Side-chain changes in a nanobody against a Corynebacterium durum antitoxin

The target was the ribbon-helix-helix domain protein that forms the antitoxin component of a toxin-antitoxin system in Corynebacterium durum.

Target sequence, possibly one domain of the protein: MIYRDTVTRKELIDGIELLRSATMEESEESALLERLERGVSDPALSDYIVWSDMTATEIVRIVEAHQPIALS

Starting nanobody, numbered sequentially along the chain: QVQLVESGGGMVQPGGSLRLSCAASGFTFRFRPMAWVRRAPGKGPEWVSTISGRSGRIYYADSVKGRFTISRDNAKNTLYLQMNSLKPEDTALYYCARASFRSISRRDVGYGYWGQGTQVTVSS

Predicted starting complex, target first:
Amino acid sequence: MIYRDTVTRKELIDGIELLRSATMEESEESALLERLERGVSDPALSDYIVWSDMTATEIVRIVEAHQPIALS
Amino acid sequence: QVQLVESGGGMVQPGGSLRLSCAASGFTFRFRPMAWVRRAPGKGPEWVSTISGRSGRIYYADSVKGRFTISRDNAKNTLYLQMNSLKPEDTALYYCARASFRSISRRDVGYGYWGQGTQVTVSS
Repeated sequence: MIYRDTVTRKELIDGIELLRSATMEESEESALLERLERGVSDPALSDYIVWSDMTATEIVRIVEAHQPIALS
Repeated sequence: QVQLVESGGGMVQPGGSLRLSCAASGFTFRFRPMAWVRRAPGKGPEWVSTISGRSGRIYYADSVKGRFTISRDNAKNTLYLQMNSLKPEDTALYYCARASFRSISRRDVGYGYWGQGTQVTVSS
């Protein structure tokens, strides 16, 4: 798994669950989303969070299996 | 503060075409899935189309599939809807919407942020 800026598996799971709880104000939500998106190479992360029945753990397994097209 | 501003509506005859635009600001546009939703006179909101932030996934309502094309330009923070082969039943106020994390369905974007809408009228 390739994470930018050292986002851990636990941080991903907790972050996805928090986004889905819809308990944050706009600035906090945007900051959390940006943190997760920058730490994950799979460009579909937000799609999985918004449009799937997958649990946070299932989403993390999918993004962990993602192979980026370009490294760096 | 999130702002979504729609434009490009107008009056056209059946079979005509229009291209709608939505200028987005106040959030990181490229990370957010976006949608077009329409509201016909006397009706509730109807989902039209959804596009992912970065993954290239696109979805359409059956009623517009093959006639409408959603796209986005993440460098310009702009969402588009190309509408071809327009029918009188496409007459509606068209809204640009940002998908909500409360939703687990691509059709359930109606309680997120919305623009003020742009009117599309298709009549002979």

All structures and binding outcomes described here were predicted by computation rather than measured.

Trial 1 changed the binder's Phe31 to His in CDR1 and Arg57 to Lys in CDR2, and was predicted to impair binding. Phe31 had lain against Leu33, Glu34 and Glu37 of a target helix, with a backbone hydrogen bond to Ser46. His kept only the Leu33 and Glu34 contacts. Lys, though still positive, lost the salt bridge to target Asp47, perhaps because it lacks arginine's reach. Either loss could explain the result.

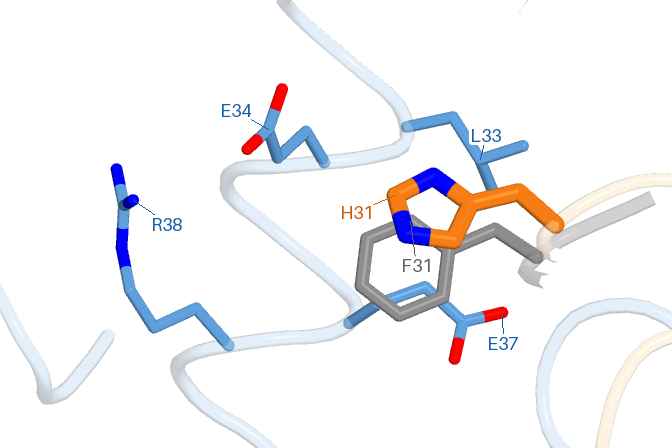
Phe31 to His beside target Leu33, Glu34, Glu37 and Arg38, with the old side chain gray, the new one orange and target residues blue. Each close-up shows one of several predicted models, with close polar atoms joined by dashes; a bond that most other predictions lack is treated as absent in the text.

Trial 2 changed Ile104 to His and Ser105 to Phe in CDR3, and the predicted effect was neutral. Both original residues had only grazed the target. His104 now met target Arg20 and formed a main-chain hydrogen bond with Val50, while Phe105 rested on target Asp53. These added contacts brought no clear advantage, and the start remained the best design so far.

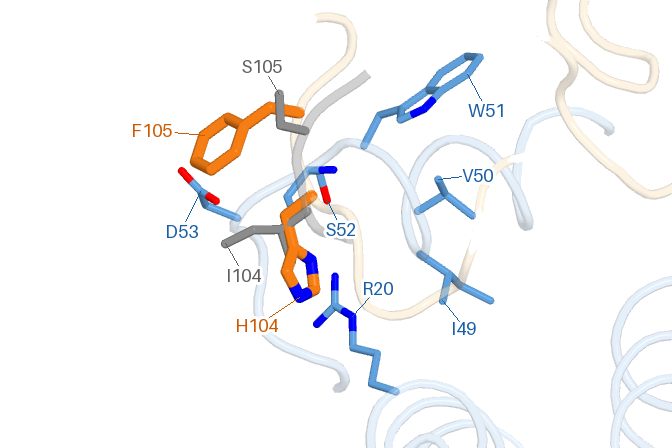
Ile104 to His and Ser105 to Phe near target Arg20, Val50, Trp51 and Asp53.

Trial 3 paired Phe101 to Ile with Tyr113 to Arg, both in CDR3, and was computed to be highly unfavorable. Phe101 had occupied a largely hydrophobic target patch made of Leu19, Glu29, Leu33, Ile49 and Val50, whereas Tyr113 had only brushed target Glu26. The variant could not be placed reliably, so loss of the Phe ring is a likely but unproven cause.

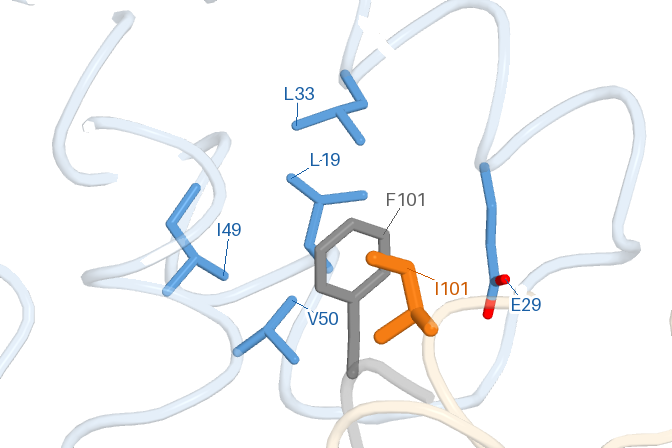
Phe101 to Ile among target Leu19, Glu29, Leu33, Ile49 and Val50.

In trial 4, Ser55 to Lys and Tyr59 to Leu in CDR2 were predicted to diminish binding. Ser55 had touched target Ala44 and hydrogen-bonded to Asp47, and Tyr59 had leaned on target Trp51. No dependable model of the complex emerged. A long lysine may not fit where a short hydroxyl did, and leucine may cover the tryptophan less well.

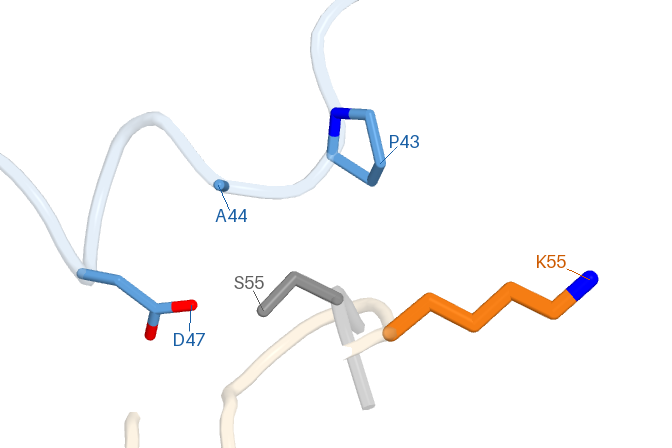
Ser55 to Lys beside target Pro43, Ala44 and Asp47.

Trial 5 combined Phe31 to His in CDR1 with Ser55 to Asn in CDR2, and the predicted effect was strongly negative. The new contacts were uncertain, but the changes put at risk both the ring's packing on the target helix and the serine's hydrogen bond to target Asp47.

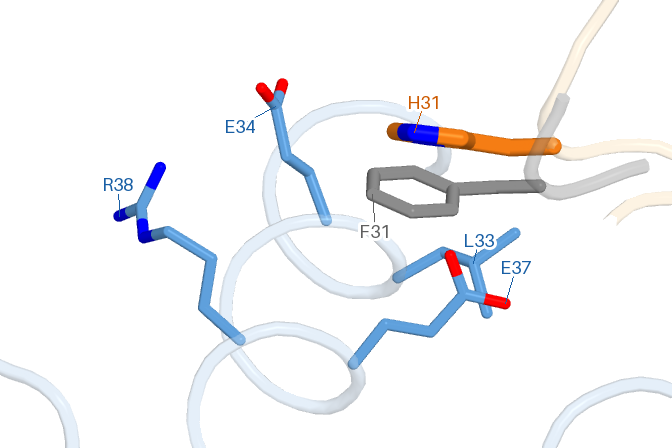
Phe31 to His with target Leu33, Glu34, Glu37 and Arg38.

Trial 6 made Ser55 to Asn together with Ser105 to Gly in CDR3, a pair computed to be unfavorable. Its binding geometry was unresolved. Because Ser105 had scarcely reached target Val50 and Trp51, suspicion falls more on position 55, although glycine could also have loosened CDR3.

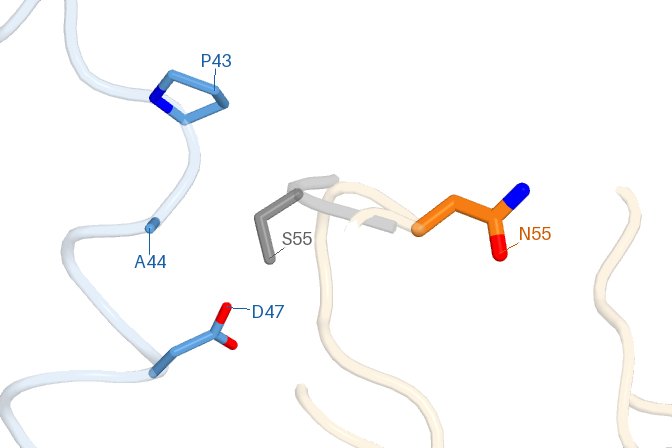
Ser55 to Asn, laid onto the earlier design's pose, near target Pro43, Ala44 and Asp47.

Trial 7 changed Phe31 to Arg and Ser55 to His, and was predicted to impair binding severely. Arginine might seem suited to the target's nearby Glu34 and Glu37, but it gives up the hydrophobic ring that had covered Leu33. Histidine may also have crowded the serine's place beside target Asp47. No trustworthy structure was available to separate these explanations.

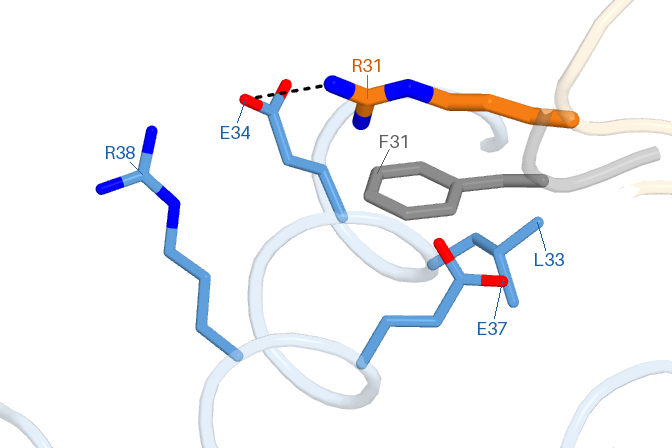
Phe31 to Arg beside target Leu33, Glu34, Glu37 and Arg38.

For trial 8, Ser52 to Ile in CDR2 and Tyr113 to His in CDR3, the predicted effect was negative. The binder's Ser52 had sat against target Trp51, while Tyr113 was peripheral. A branched isoleucine may have been too bulky beside the tryptophan, though the variant's placement was uncertain.

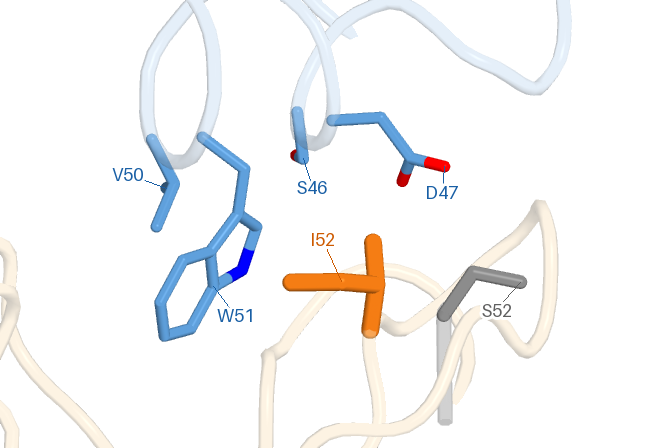
Binder Ser52 to Ile near target Ser46, Asp47, Val50 and Trp51.

Trial 9 changed Pro33 to Ile in CDR1 and Ala99 to Pro in CDR3, and was predicted to improve binding. Ile33 kept proline's contacts with target Val50 and Trp51 but lost Ser46. Ala99 had grazed target Val50, and Pro99 made no lasting contact, yet binder Ile104 gained a main-chain hydrogen bond to Val50. Proline restricts the backbone and may have helped shape CDR3. This variant became the best design so far.

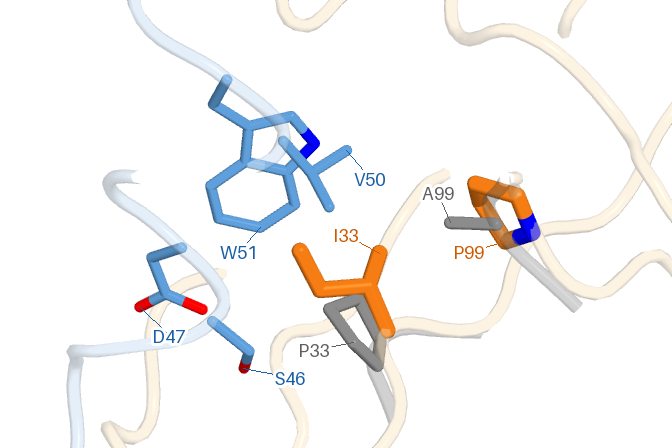
Pro33 to Ile and Ala99 to Pro with target Ser46, Asp47, Val50 and Trp51.

In trial 10, Arg102 to Ile and Ile104 to Arg in CDR3 were computed to be favorable. Arg102 had only skimmed target Arg20, whereas Ile102 rested on target Ala22. Arg104 kept the main-chain bond to target Val50 and added packing against the target's Arg20, Ser52 and Asp53. Binder Ser105 also gained a main-chain bond to Val50. These gains, perhaps helped by the negative charge of Asp53, apparently outweighed placing two arginines close together. Both changes were carried forward.

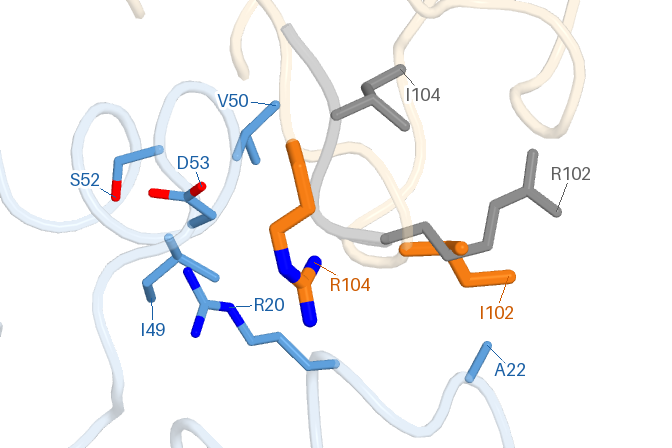
Ile104 to Arg and Arg102 to Ile near target Arg20, Ala22, Val50, Ser52 and Asp53.

Trial 11 changed Gly53 to Asn and Arg54 to Phe in CDR2, and was predicted to diminish binding sharply. Arg54 had formed a salt bridge with target Glu37 and lain against Pro43, while Gly53 had just reached target Asp47. The new arrangement was unclear, but phenylalanine cannot form that bridge, and a side chain at 53 may have lacked room.

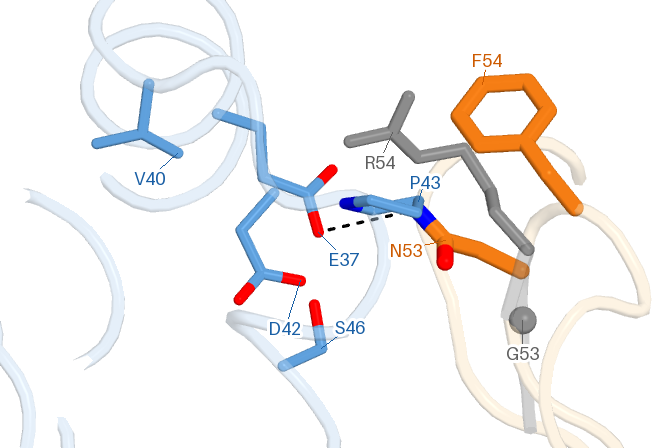
Arg54 to Phe and Gly53 to Asn near target Glu37, Pro43 and Ser46.

Trial 12, Ser52 to Gly with Gly53 to Arg in CDR2, had a strongly negative predicted effect. It removed a small side chain that had touched target Trp51 and put a large one where there had been none. Lost packing, crowding or a distorted loop are all plausible, since the complex could not be modelled with confidence.

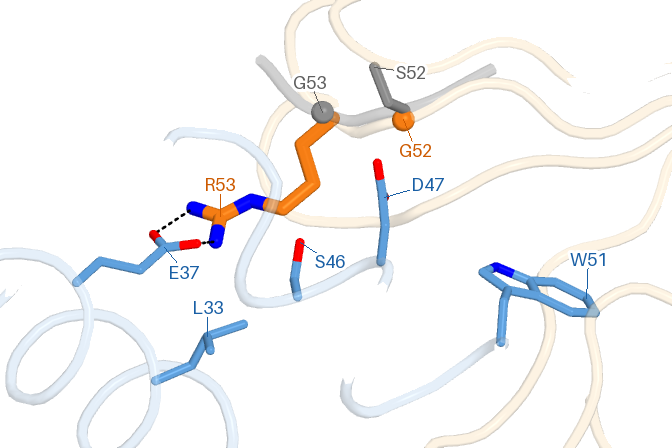
Gly53 to Arg and Ser52 to Gly near target Glu37, Ser46, Asp47 and Trp51.

Trial 13 changed Thr28 to Lys in CDR1 and Thr50 to Val in CDR2, and was computed to be very unfavorable. Position 28 stayed at the fringe near target Glu34, and the new valine touched target Trp51 as threonine had. However, binder Ser52 and Arg57 both lost their packing on Trp51, and Arg104 lost its packing on the target's Ser52. Replacing a hydroxyl with a methyl may have unsettled the neighbors, but the contacts at the changed positions do not explain so large an effect.

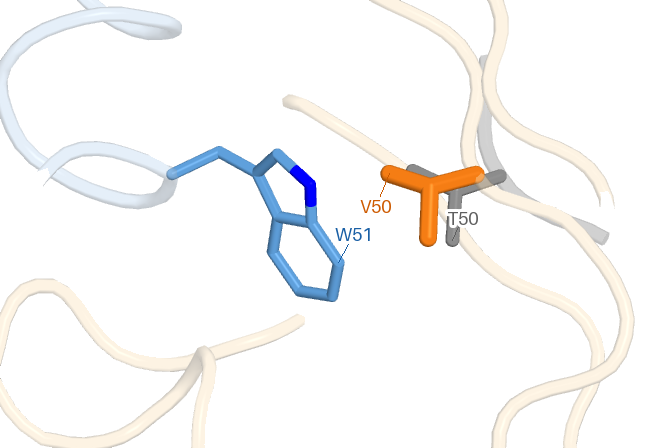
Binder Thr50 to Val beside target Trp51.

In trial 14, Ser55 to Tyr in CDR2 and Ser105 to Val in CDR3 were predicted to impair binding greatly. Ser55 had nestled against target Pro43 and Ala44 while bonding to Asp47, and Ser105 had bonded through its backbone to target Val50. The variant found no convincing placement. Tyrosine was probably too large, and the branched valine may have disturbed the backbone pairing.

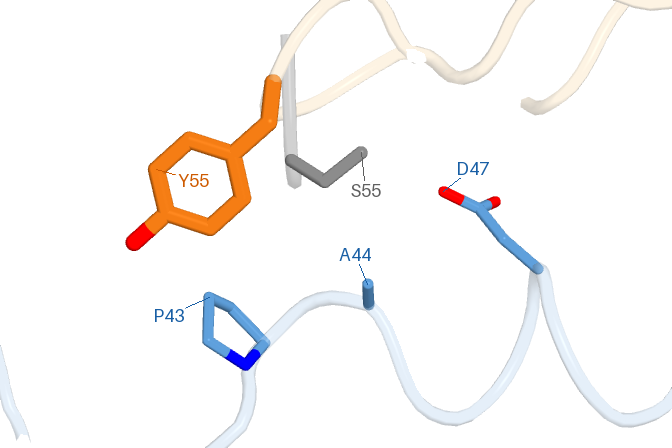
Ser55 to Tyr beside target Pro43, Ala44 and Asp47.

Trial 15 changed Phe101 to Leu and Arg106 to Tyr in CDR3, and the predicted effect was strongly negative. Leu101 still touched target Glu29, Leu33 and Val50 but no longer reached Leu19 or Ile49. Tyr106 kept arginine's contact with target Trp51. Binder Thr28 gained a hydrogen bond to target Glu34, but Arg98 lost its salt bridge to target Glu29, and Phe31 and Arg104 lost some packing. This suggests that position 101 needs the ring's size as well as its hydrophobicity.

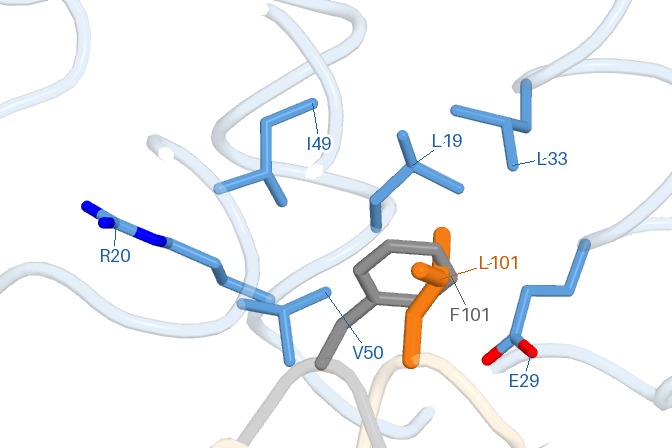
Phe101 to Leu among target Leu19, Glu29, Leu33, Ile49 and Val50.

Trial 16 changed Ile33 to Pro in CDR1 and Ile102 to Arg in CDR3, restoring two starting residues, and was predicted to boost binding. Pro33 regained target Ser46 while keeping Val50 and Trp51, and Arg102 touched target Ala22 as isoleucine had. Binder Phe31 recovered its backbone bond to Ser46, and Ser103 settled against target Val50. A change can therefore travel in a favorable pair without being helpful itself. This became the best design so far, retaining Pro99 and Arg104.

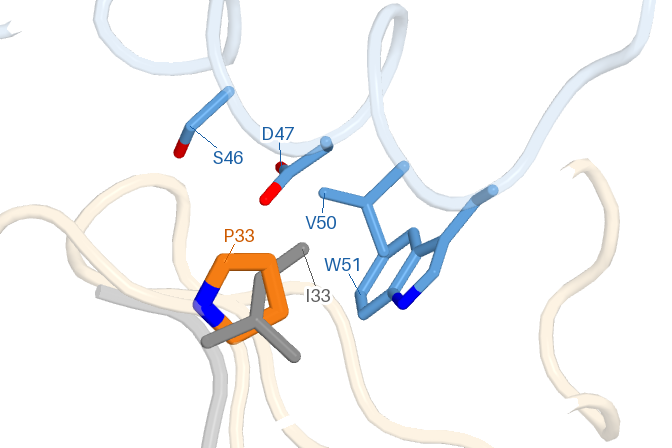
Ile33 to Pro with target Ser46, Asp47, Val50 and Trp51.

Trial 17 paired Ser105 to Ala with Arg106 to Met in CDR3, and was computed to be highly unfavorable. Met106 still lay on target Trp51, but Ala105 lost the main-chain bond to target Val50. Binder Arg104 gained a main-chain bond to the target's Ser52, while Ser103 lost its packing on Val50 and Arg57 lost its salt bridge to target Asp47. The loop may have shifted, with effects reaching CDR2.

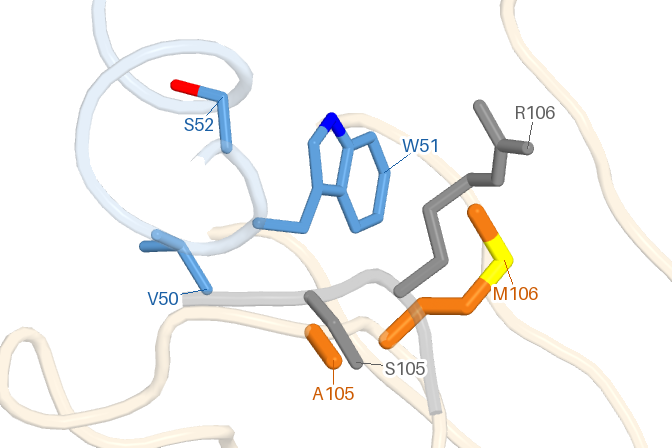
Ser105 to Ala and Arg106 to Met near target Val50, Trp51 and Ser52.

Trial 18 changed Arg57 to Met in CDR2 and Arg104 to Tyr in CDR3, and was predicted to diminish binding greatly. Met57 touched target Asp47 but lost the salt bridge and the Trp51 contact. Tyr104 gave up the packing on target Arg20, Ser52 and Asp53, and positions 104 and 105 both lost their main-chain bonds to Val50. Binder Pro33 also slipped off target Ser46. A new backbone bond from Gly53 to target Asp47 apparently could not compensate.

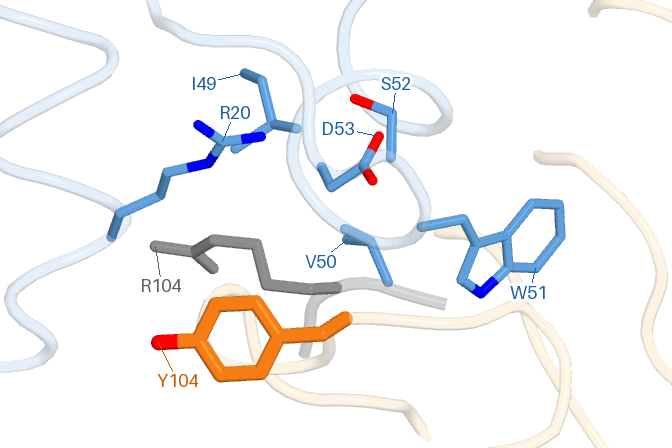
Arg104 to Tyr near target Arg20, Val50, Trp51, Ser52 and Asp53.

The best design overall came from trial 16 and was predicted to bind far better than the start. It differed only by Ala99 to Pro and Ile104 to Arg, neither of which was tried alone.

Final sequence: QVQLVESGGGMVQPGGSLRLSCAASGFTFRFRPMAWVRRAPGKGPEWVSTISGRSGRIYYADSVKGRFTISRDNAKNTLYLQMNSLKPEDTALYYCARPSFRSRSRRDVGYGYWGQGTQVTVSS

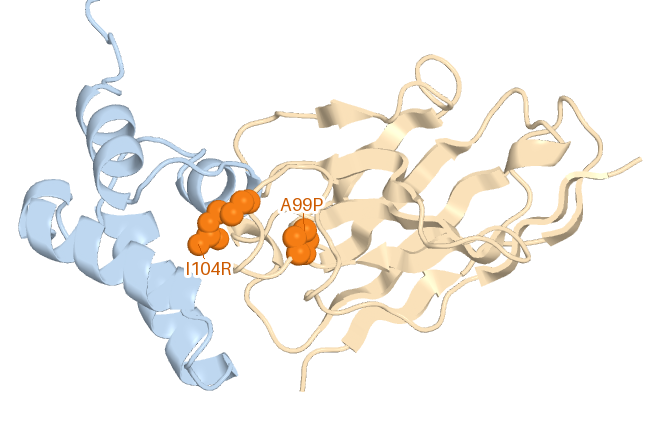
The whole final complex, with the target pale blue, the binder pale orange and the side chains that differ from the start as orange spheres.

For this target, the predictions favor phenylalanine at binder position 101, spanning the patch from target Leu19 to Val50, and at 31, against the helix bearing Leu33. They favor surrounding target Trp51 with the binder's Pro33, Thr50, Ser52, Arg57, Tyr59 and Arg106. The target's acidic residues were met by binder arginines: Glu29 by Arg32, Glu26 and Glu29 by Arg98, Glu37 by Arg54, and Asp47 by Arg57. In CDR3, the favored combination was Pro99 with Arg104, which reached target Asp53 while binder residues 103 to 105 hydrogen-bonded to the backbone of target Val50.

The predictions also favor keeping binder positions 52, 53 and 55 small, with a serine hydroxyl at 55 for target Asp47. They argue against bulk at those positions, smaller aliphatic residues at 101, polar or charged replacements at 31, and giving up the arginines at 54 and 57. Because every trial made two changes, these preferences are best supported where several different pairs agreed, as at 31, 55 and 101.